# Designing a minibinder against a dienelactone hydrolase family protein

The target is a dienelactone hydrolase family protein from uncultured Pseudoteredinibacter sp.

Target sequence: MRIIIAADIFGKTDALGDLAASLPFATEVISPYTDSELKFHDEQEGYDYFSEYVGIETYANRLLKHILESSEPVMLIGFSVGAAAVWYLAGHNNLNNVISGIGFYGSQIRHAREVEPSFPIHLVFPESEEHFCVNTLIKDVSKYQTVSVERSAYLHGFMNRRSANFNAEAYEIYLQKLKQKINEMC

Starting binder: SMKEQARELIRLLRAKDYEGARRLAEEVAAYLKEQRGAPASPDVKVLRSVMLTAIQLFFKTGNPENFRRRLESLVRALEANEARERAAAQ

A model of the two together, with the target as the first chain:
């Protein structure tokens, strides 16, 4: 089995590399960017660059290429725009070697809620979002039989060390939940 | 074997024998659940979980094309694992 992590707008950070190294299967972090020297001063600069030069569809296509490199079973983990890219993938193709996906605070899923995922996806939502009603999005995606949901007591970016909303307690809780879900495959 | 069971399910699905496929899938799922405590390599345990997940997804969605394609992918993964085990034994 392979694990693929779809990064947030900061791409392939040391923190995500450490997360990947802690998992029991070969884990690859996929950045939305091809330029490894690309760095952002803050979240807004990163989001602006992502929105202008990448976008969810392009990011999902990058993930697709990595998934198709082998027939080995794959588990997907996505954060923020990475979670939305995983969602986008699941609705567009028959990714038959993808066992499941887990997405954290994929706020941009709200723009694609009409798509039914072709593989099981577990979505972890923040307690609230500034720009839309989380309960409405949960309701809309929960209608699909392939979707399970969990609402956390934490805010968007609670797993991201570069976010103002980073929460060390939440990080440890959800890291252990990730490891537990992965170990249940054994 | 799990590979033989997957191939028979594929045959039933291609023949559009969906009731037969459902009955066999129920038997296979029960067997795989019984095997969860049995000794096996981590790779084999993952492949058991993949098959069980594919069956459970079929029961939930009723989508025979998705099920067939997942079973075909599983057979390829089983063949690749067998090839790795043969290479490691040399």
């Amino acid at each position: 089995m392979r694990i693929i992590i779809a990064a947030d707008i900061f791409g392939k950070t040391d923190a995500l590399g450490d997360l990947a190294a802690s998992l029991p299967f070969a884990t690859e972090v996929i950045s939305p960017y091809t330029d490894s020297e690309l760095k952002f001063h803050d979240e807004q600069e990163g989001y602006d660059y992502f929105s202008e030069y990448v976008g969810i569809e392009t990011y999902a296509n990058r993930l697709l290429k990595h998934i198709l490199e082998s027939s080995e079973p794959v588990m997907l983990i996505g954060f923020s725009v990475g979670a939305a890219a995983v969602w986008y993938l699941a609705g567009h193709n028959n990714l038959n070697n993808v066992i499941s996906g887990i997405g954290f605070y994929g706020s941009q899923i709200r723009h694609a809620r009409e798509v039914e995922p072709s593989f099981p996806i577990h979505l972890v939502f923040p307690e609230s979002e500034e720009h839309f009603c989380v309960n409405t999005l949960i309701k809309d995606v929960s209608k699909y039989q392939t979707v399970s949901v969990e609402r956390s007591a934490y805010l968007h970016g609670f797993m991201n060390r570069r976010s103002a909303n980073f929460n060390a307690e939440a990080y440890e809780i959800y890291l252990q939940k990730l490891k537990q879900k992965i170990n249940e495959m054994c | 074997s799990m590979k033989e069971q997957a191939r028979e399910l594929i045959r039933l699905l291609r023949a559009k024998d969906y009731e037969g496929a459902r009955r066999l899938a129920e038997e296979v799922a029960a067997y795989l659940k019984e095997q969860r405590g049995a000794p096996a390599s981590p790779d084999v345990k993952v492949l058991r979980s993949v098959m069980l997940t594919a069956i459970q997804l079929f029961f939930k969605t009723g989508n025979p094309e998705n099920f067939r394609r997942r079973l075909e992918s599983l057979v390829r993964a089983l063949e690749a694992n067998e090839a790795r085990e043969r290479a490691a034994a040399q």

Every structure and binding effect described here is computed, and none has been measured.

## 1. L47D

What happens when a leucine in the binder's helix 3 becomes an aspartate? With L47D, predicted binding is greatly reduced, and the starting design remains the incumbent, the best so far. The leucine only grazes target P73, and the aspartate variant cannot be placed reliably on the target. A negative charge may be costly beside that nonpolar proline.

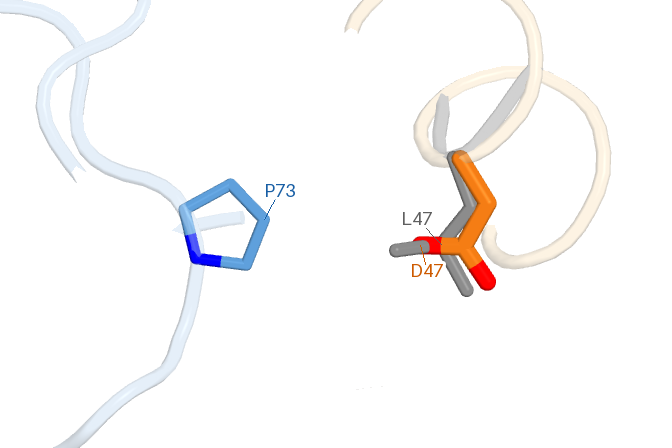
L47D laid onto the earlier design's pose near target P73, with the old side chain gray, the new one orange and target residues blue. The close-ups each come from a single predicted structure, whose polar contacts are dashed; a bond that most other predictions lack is treated as absent in the text.

## 2. R69G

How does the binder respond to losing a side chain from helix 4? R69G scores far above the incumbent and is carried forward. The arginine brushes target N94 and N96, while glycine keeps only a faint contact with N96. Removing a bulky charge that does little may let its neighbours settle, but the contacts do not explain so large a gain.

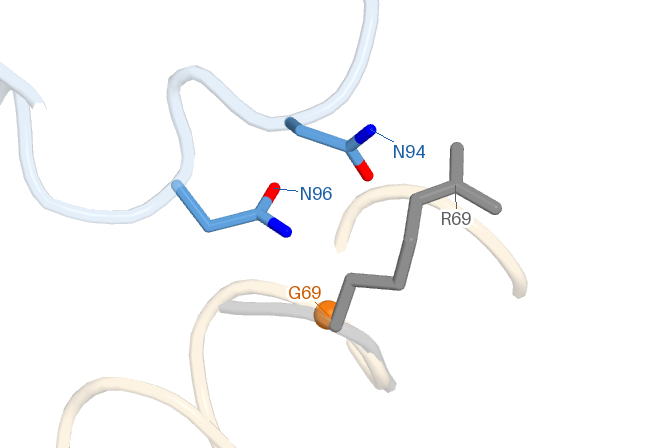
R69G beside target N94 and N96.

## 3. R70D

What does reversing the charge of the next arginine do? R70D is expected to hurt badly and is dropped. Binder R70 lies against target N96 and hydrogen-bonds to the backbone of V98 and S118, whereas the variant has no dependable binding arrangement. Aspartate is much shorter and cannot donate hydrogen bonds to backbone carbonyls, which probably accounts for the loss.

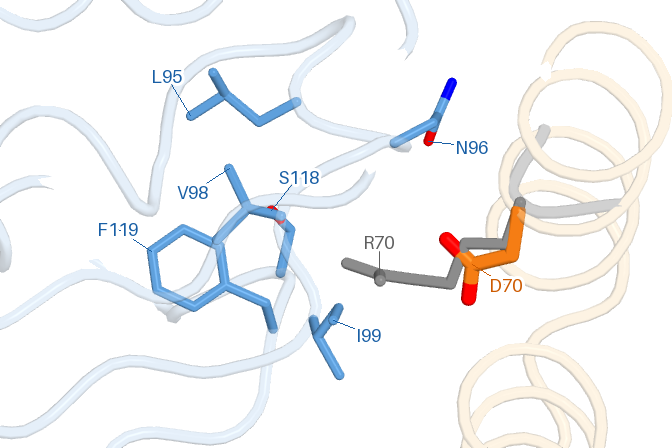
R70D laid onto the earlier pose, with target N96, V98 and S118 among the residues drawn.

## 4. R70Y

How does a large aromatic residue compare at the same position? Computed binding goes far down with R70Y, so the arginine stays. Again the variant has no reliable placement. Taken with aspartate, this suggests that the site needs arginine's reach and its hydrogen bonds to target V98 and S118, and that bulk is no substitute.

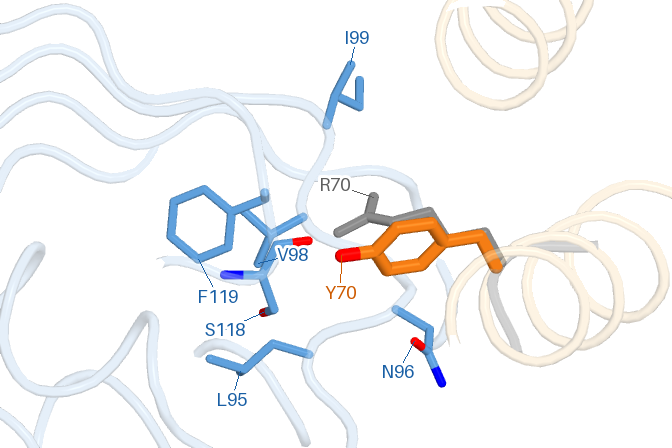
R70Y overlaid on the earlier pose among target L95, N96, V98, I99, S118 and F119.

## 5. R76K

Does it matter which positive residue sits further along helix 4? R76K leaves predicted binding essentially unchanged, and the incumbent stands. Either side chain only skims target S71, so the interface seems to have little means of telling them apart.

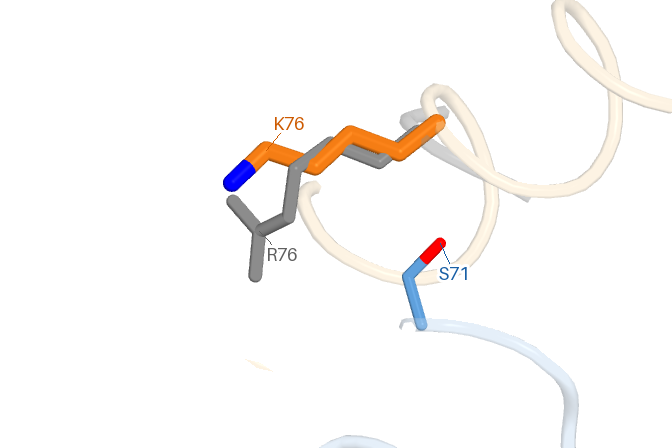
R76K next to target S71.

## 6. L57V

What follows from shortening a hydrophobic side chain on helix 3? Predicted affinity is lower with L57V, which is set aside. Leucine rests on target P120. Valine keeps that contact and adds target T146, while binder T53 also comes against P120. The added contacts do not explain the decline, though valine's weaker preference for helices could contribute.

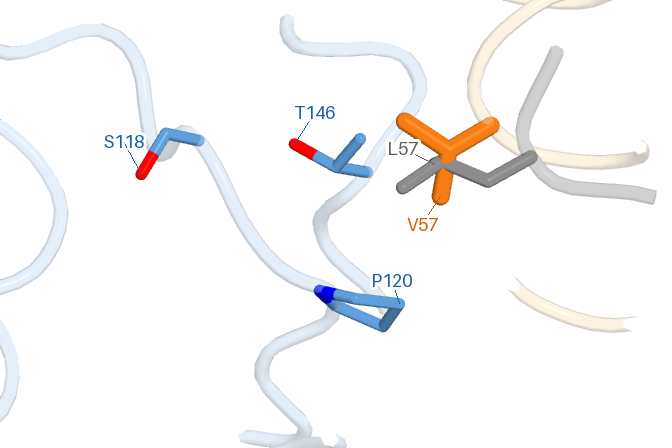
L57V with target S118, P120 and T146.

## 7. L57F

And what follows from enlarging it? L57F scores about level with the incumbent and is not kept. The ring extends the contact with target P120 to S118, F119 and T146, but binder R70 no longer lies against target N96. The gain and the loss may cancel.

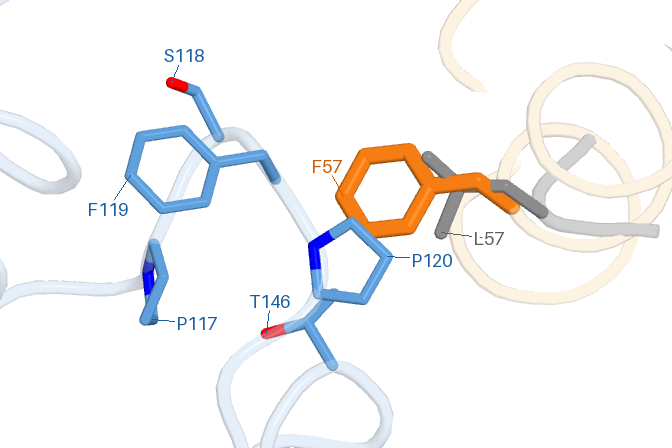
L57F with target P117, S118, F119, P120 and T146.

## 8. L57P + K60R + S73Y + R76K

What comes of editing helices 3 and 4 together? L57P + K60R + S73Y + R76K scores far below the incumbent and is discarded. In the incumbent, binder L57, K60 and S73 meet target P120, Q145 and N96 respectively, and binder R76 grazes target S71. The variant yields no trustworthy complex to compare. Proline is the natural suspect because it interrupts a helix's backbone hydrogen bonds, but no variant tests it alone.

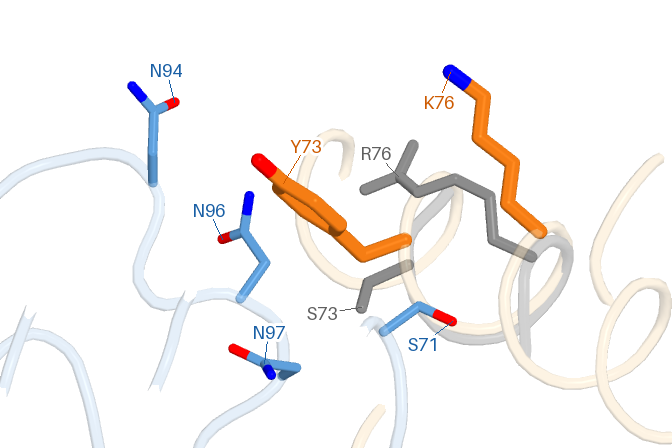
S73Y and R76K laid onto the earlier pose near target S71, N94, N96 and N97.

## 9. N66S

How does one small polar residue compare with another on helix 4? N66S is expected to hurt, so asparagine is retained. Binder N66 hydrogen-bonds to the backbone of target S118, while serine makes only glancing contact with target N94 and N96. Serine is probably too short to supply the same bond.

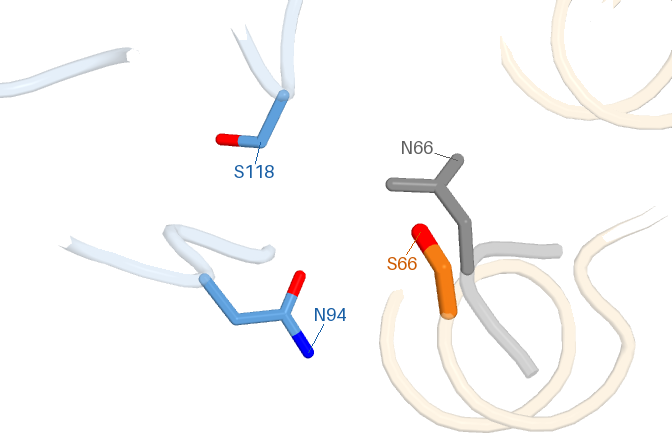
N66S with target N94 and S118.

## 10. L47F

What does an aromatic ring do at binder position 47? Predicted affinity is about the same with L47F, and leucine stays. A light touch on target P73 becomes firm packing, without evident benefit. Set beside L47D, this suggests that nonpolar character matters more here than the extent of contact.

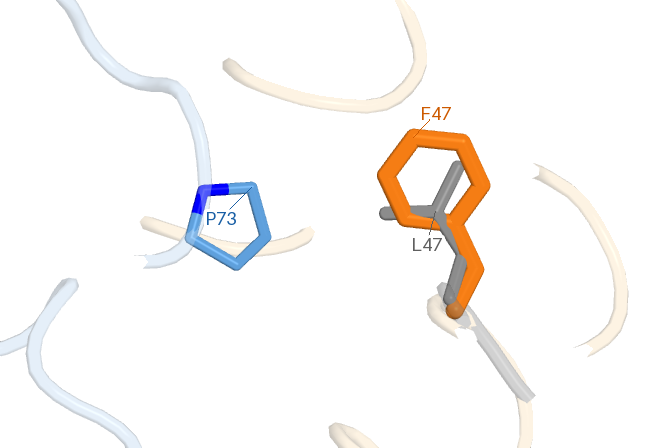
L47F beside target P73.

## 11. K45A + L47Q + R76Y + A77L

How do paired edits on each of helices 3 and 4 add up? With K45A + L47Q + R76Y + A77L, computed binding goes down sharply, and none is kept. Binder A45 still meets target C186, but Q47 loses leucine's slight hold on target P73. Binder Y76 and L77 press against target S71 and P73, which their predecessors only brushed.

Elsewhere, binder V46 and T53 gain contact with target P73 and P120. However, binder R70 loses its hydrogen bond to target S118, and binder S73 leaves target N96. These losses may outweigh the new packing, although no single edit can be blamed.

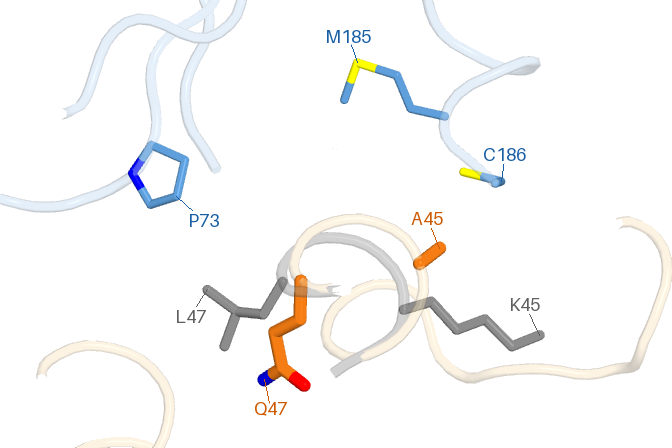
K45A and L47Q with target P73, M185 and C186.

## 12. T61S

How much difference does a methyl group on helix 3 make? T61S greatly reduces predicted binding, and the incumbent holds. Threonine lightly touches target Q145 and T146, and serine has no lasting target contact. Such faint contacts hardly explain the size of the effect; the methyl may help to support the binder's own structure.

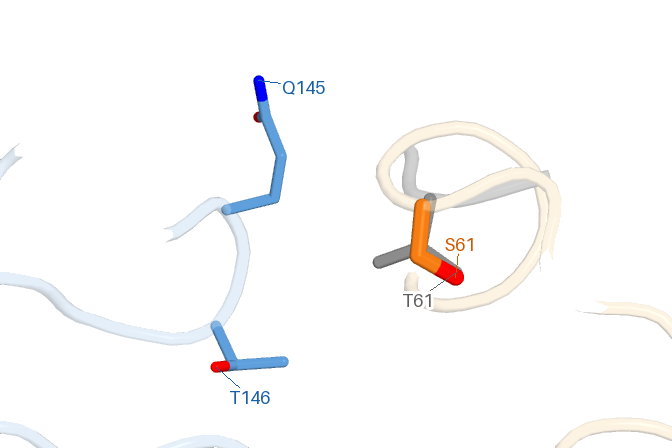
T61S near target Q145 and T146.

## 13. P42R

What if a proline early in helix 3 becomes arginine? Predicted affinity is higher with P42R, which joins R69G in the incumbent. Proline has no stable contact with the target. Arginine lies against target F25 and C186 and hydrogen-bonds to the backbone of P24. Its long aliphatic stem plausibly suits this nonpolar patch, which proline does not engage.

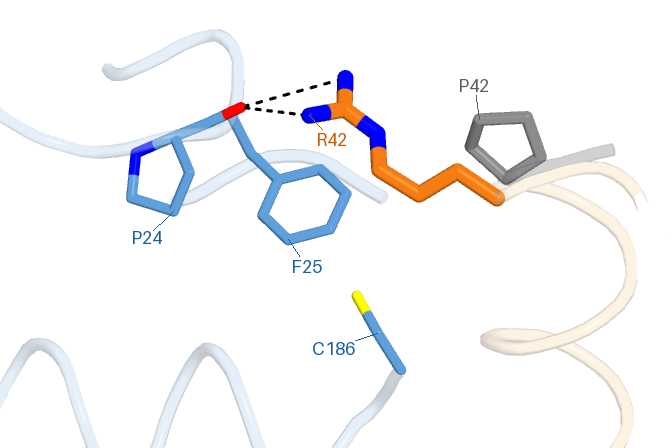
P42R with target P24, F25 and C186.

## 14. E34A + S49Y + K60R + S73F

What happens when two serines turn aromatic alongside two other edits? E34A + S49Y + K60R + S73F improves predicted binding, and all four are carried forward. On helix 3, binder Y49 gives up serine's hydrogen bond to the backbone of target M185 but spreads across I99, E184 and M185. On helix 4, where serine met only target N96, binder F73 covers target S71, E72, P73, N96 and N97.

Binder K60 rested on target Q145 and bonded to it through its own backbone; R60 instead bonds to the backbone of Q145. Position 34, on binder helix 2, has no steady contact before or after. Binder V46 gains target P73 as binder A77 loses it, and binder R70 loses a hydrogen bond to the backbone of target L95. The broad aromatic contacts are a plausible source of the gain, but the credit belongs to the set.

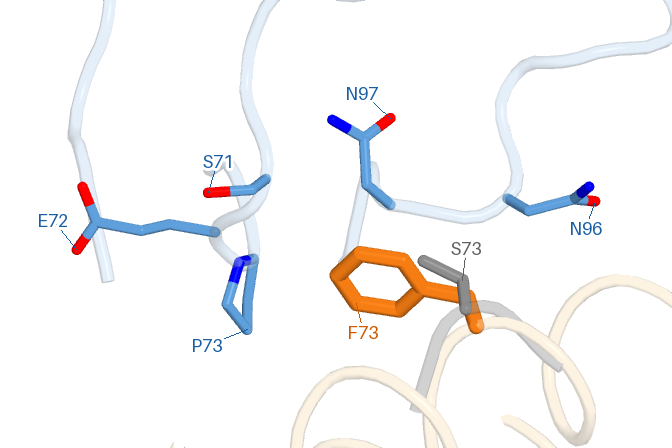
S73F with target S71, E72, P73, N96 and N97.

## 15. L57V

How does valine at binder position 57 fare in this incumbent? L57V now leaves computed binding about where it was, and it is not adopted. Both side chains sit against target P120. Binder T53 joins them there, and binder R70 trades its packing against target N96 for F119. The same edit scored below the incumbent in trial 6, so its cost appears to depend on the rest of the binder.

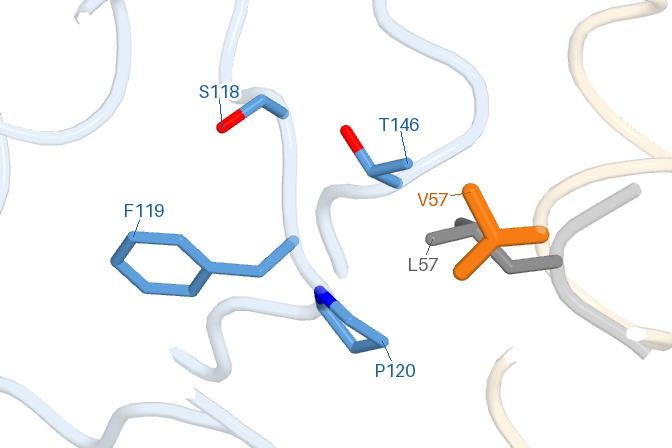
L57V with target S118, F119, P120 and T146.

## 16. R42M

What does a long, uncharged side chain do at binder position 42? R42M is expected neither to help nor to hurt appreciably, so arginine remains. Methionine keeps the contacts with target F25 and C186 but lacks the hydrogen bond to P24. This suggests that packing, or simply replacing proline, matters more than that bond or the charge.

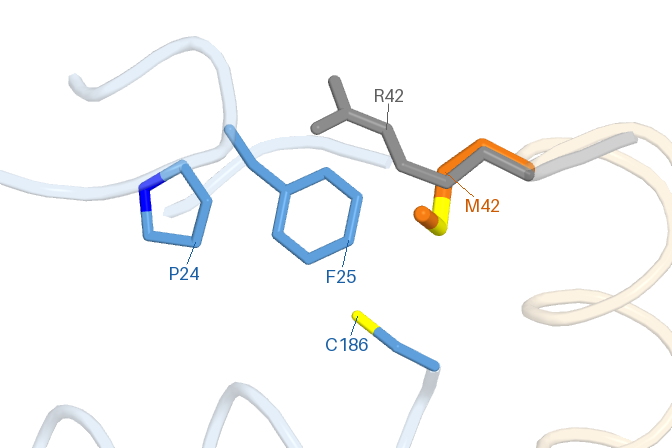
R42M with target P24, F25 and C186.

## The final design and what this target wants

The best design comes from trial 14 and carries E34A + P42R + S49Y + K60R + R69G + S73F. It scores far above the start, and its interface is predicted with confidence.

Final binder: SMKEQARELIRLLRAKDYEGARRLAEEVAAYLKAQRGAPASRDVKVLRYVMLTAIQLFFRTGNPENFRGRLEFLVRALEANEARERAAAQ

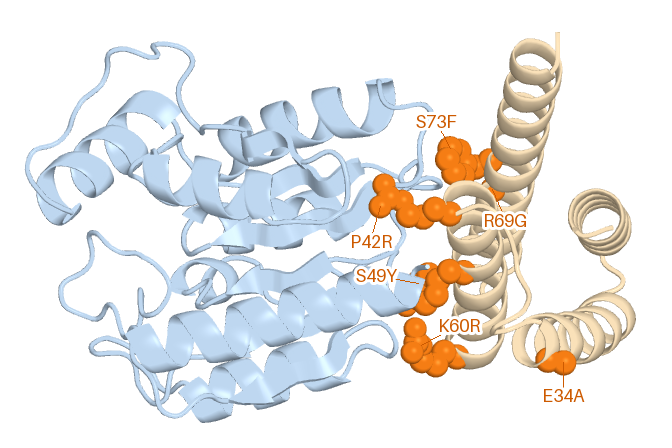
The final complex, with the target pale blue, the binder pale orange and side chains that differ from the start as orange spheres.

The predictions favor a binder whose helix 3 covers the target's nonpolar patches. A long side chain at binder position 42, arginine or methionine, reaches target F25 and C186. Binder K45, V46 and V50 continue the packing across target C186, M1, F25, P73 and I99. Leucine or phenylalanine suits binder positions 47 and 57, near target P73 and P120 respectively.

On helix 4, they favor side chains that can reach the target's loop backbone and donate hydrogen bonds: binder R70 to target V98 and S118, and binder N66 to target S118. Glycine is much preferred to arginine at binder position 69. The binder's aromatic Y49 and F73 are favored as part of a set with A34 and R60.

In the binder, the predictions argue against replacing R70, shortening N66 or T61 to serine, placing aspartate at 47 and, less certainly, putting proline at 57. They do not reliably reward extra packing, particularly when it comes with disturbed contacts at binder R70.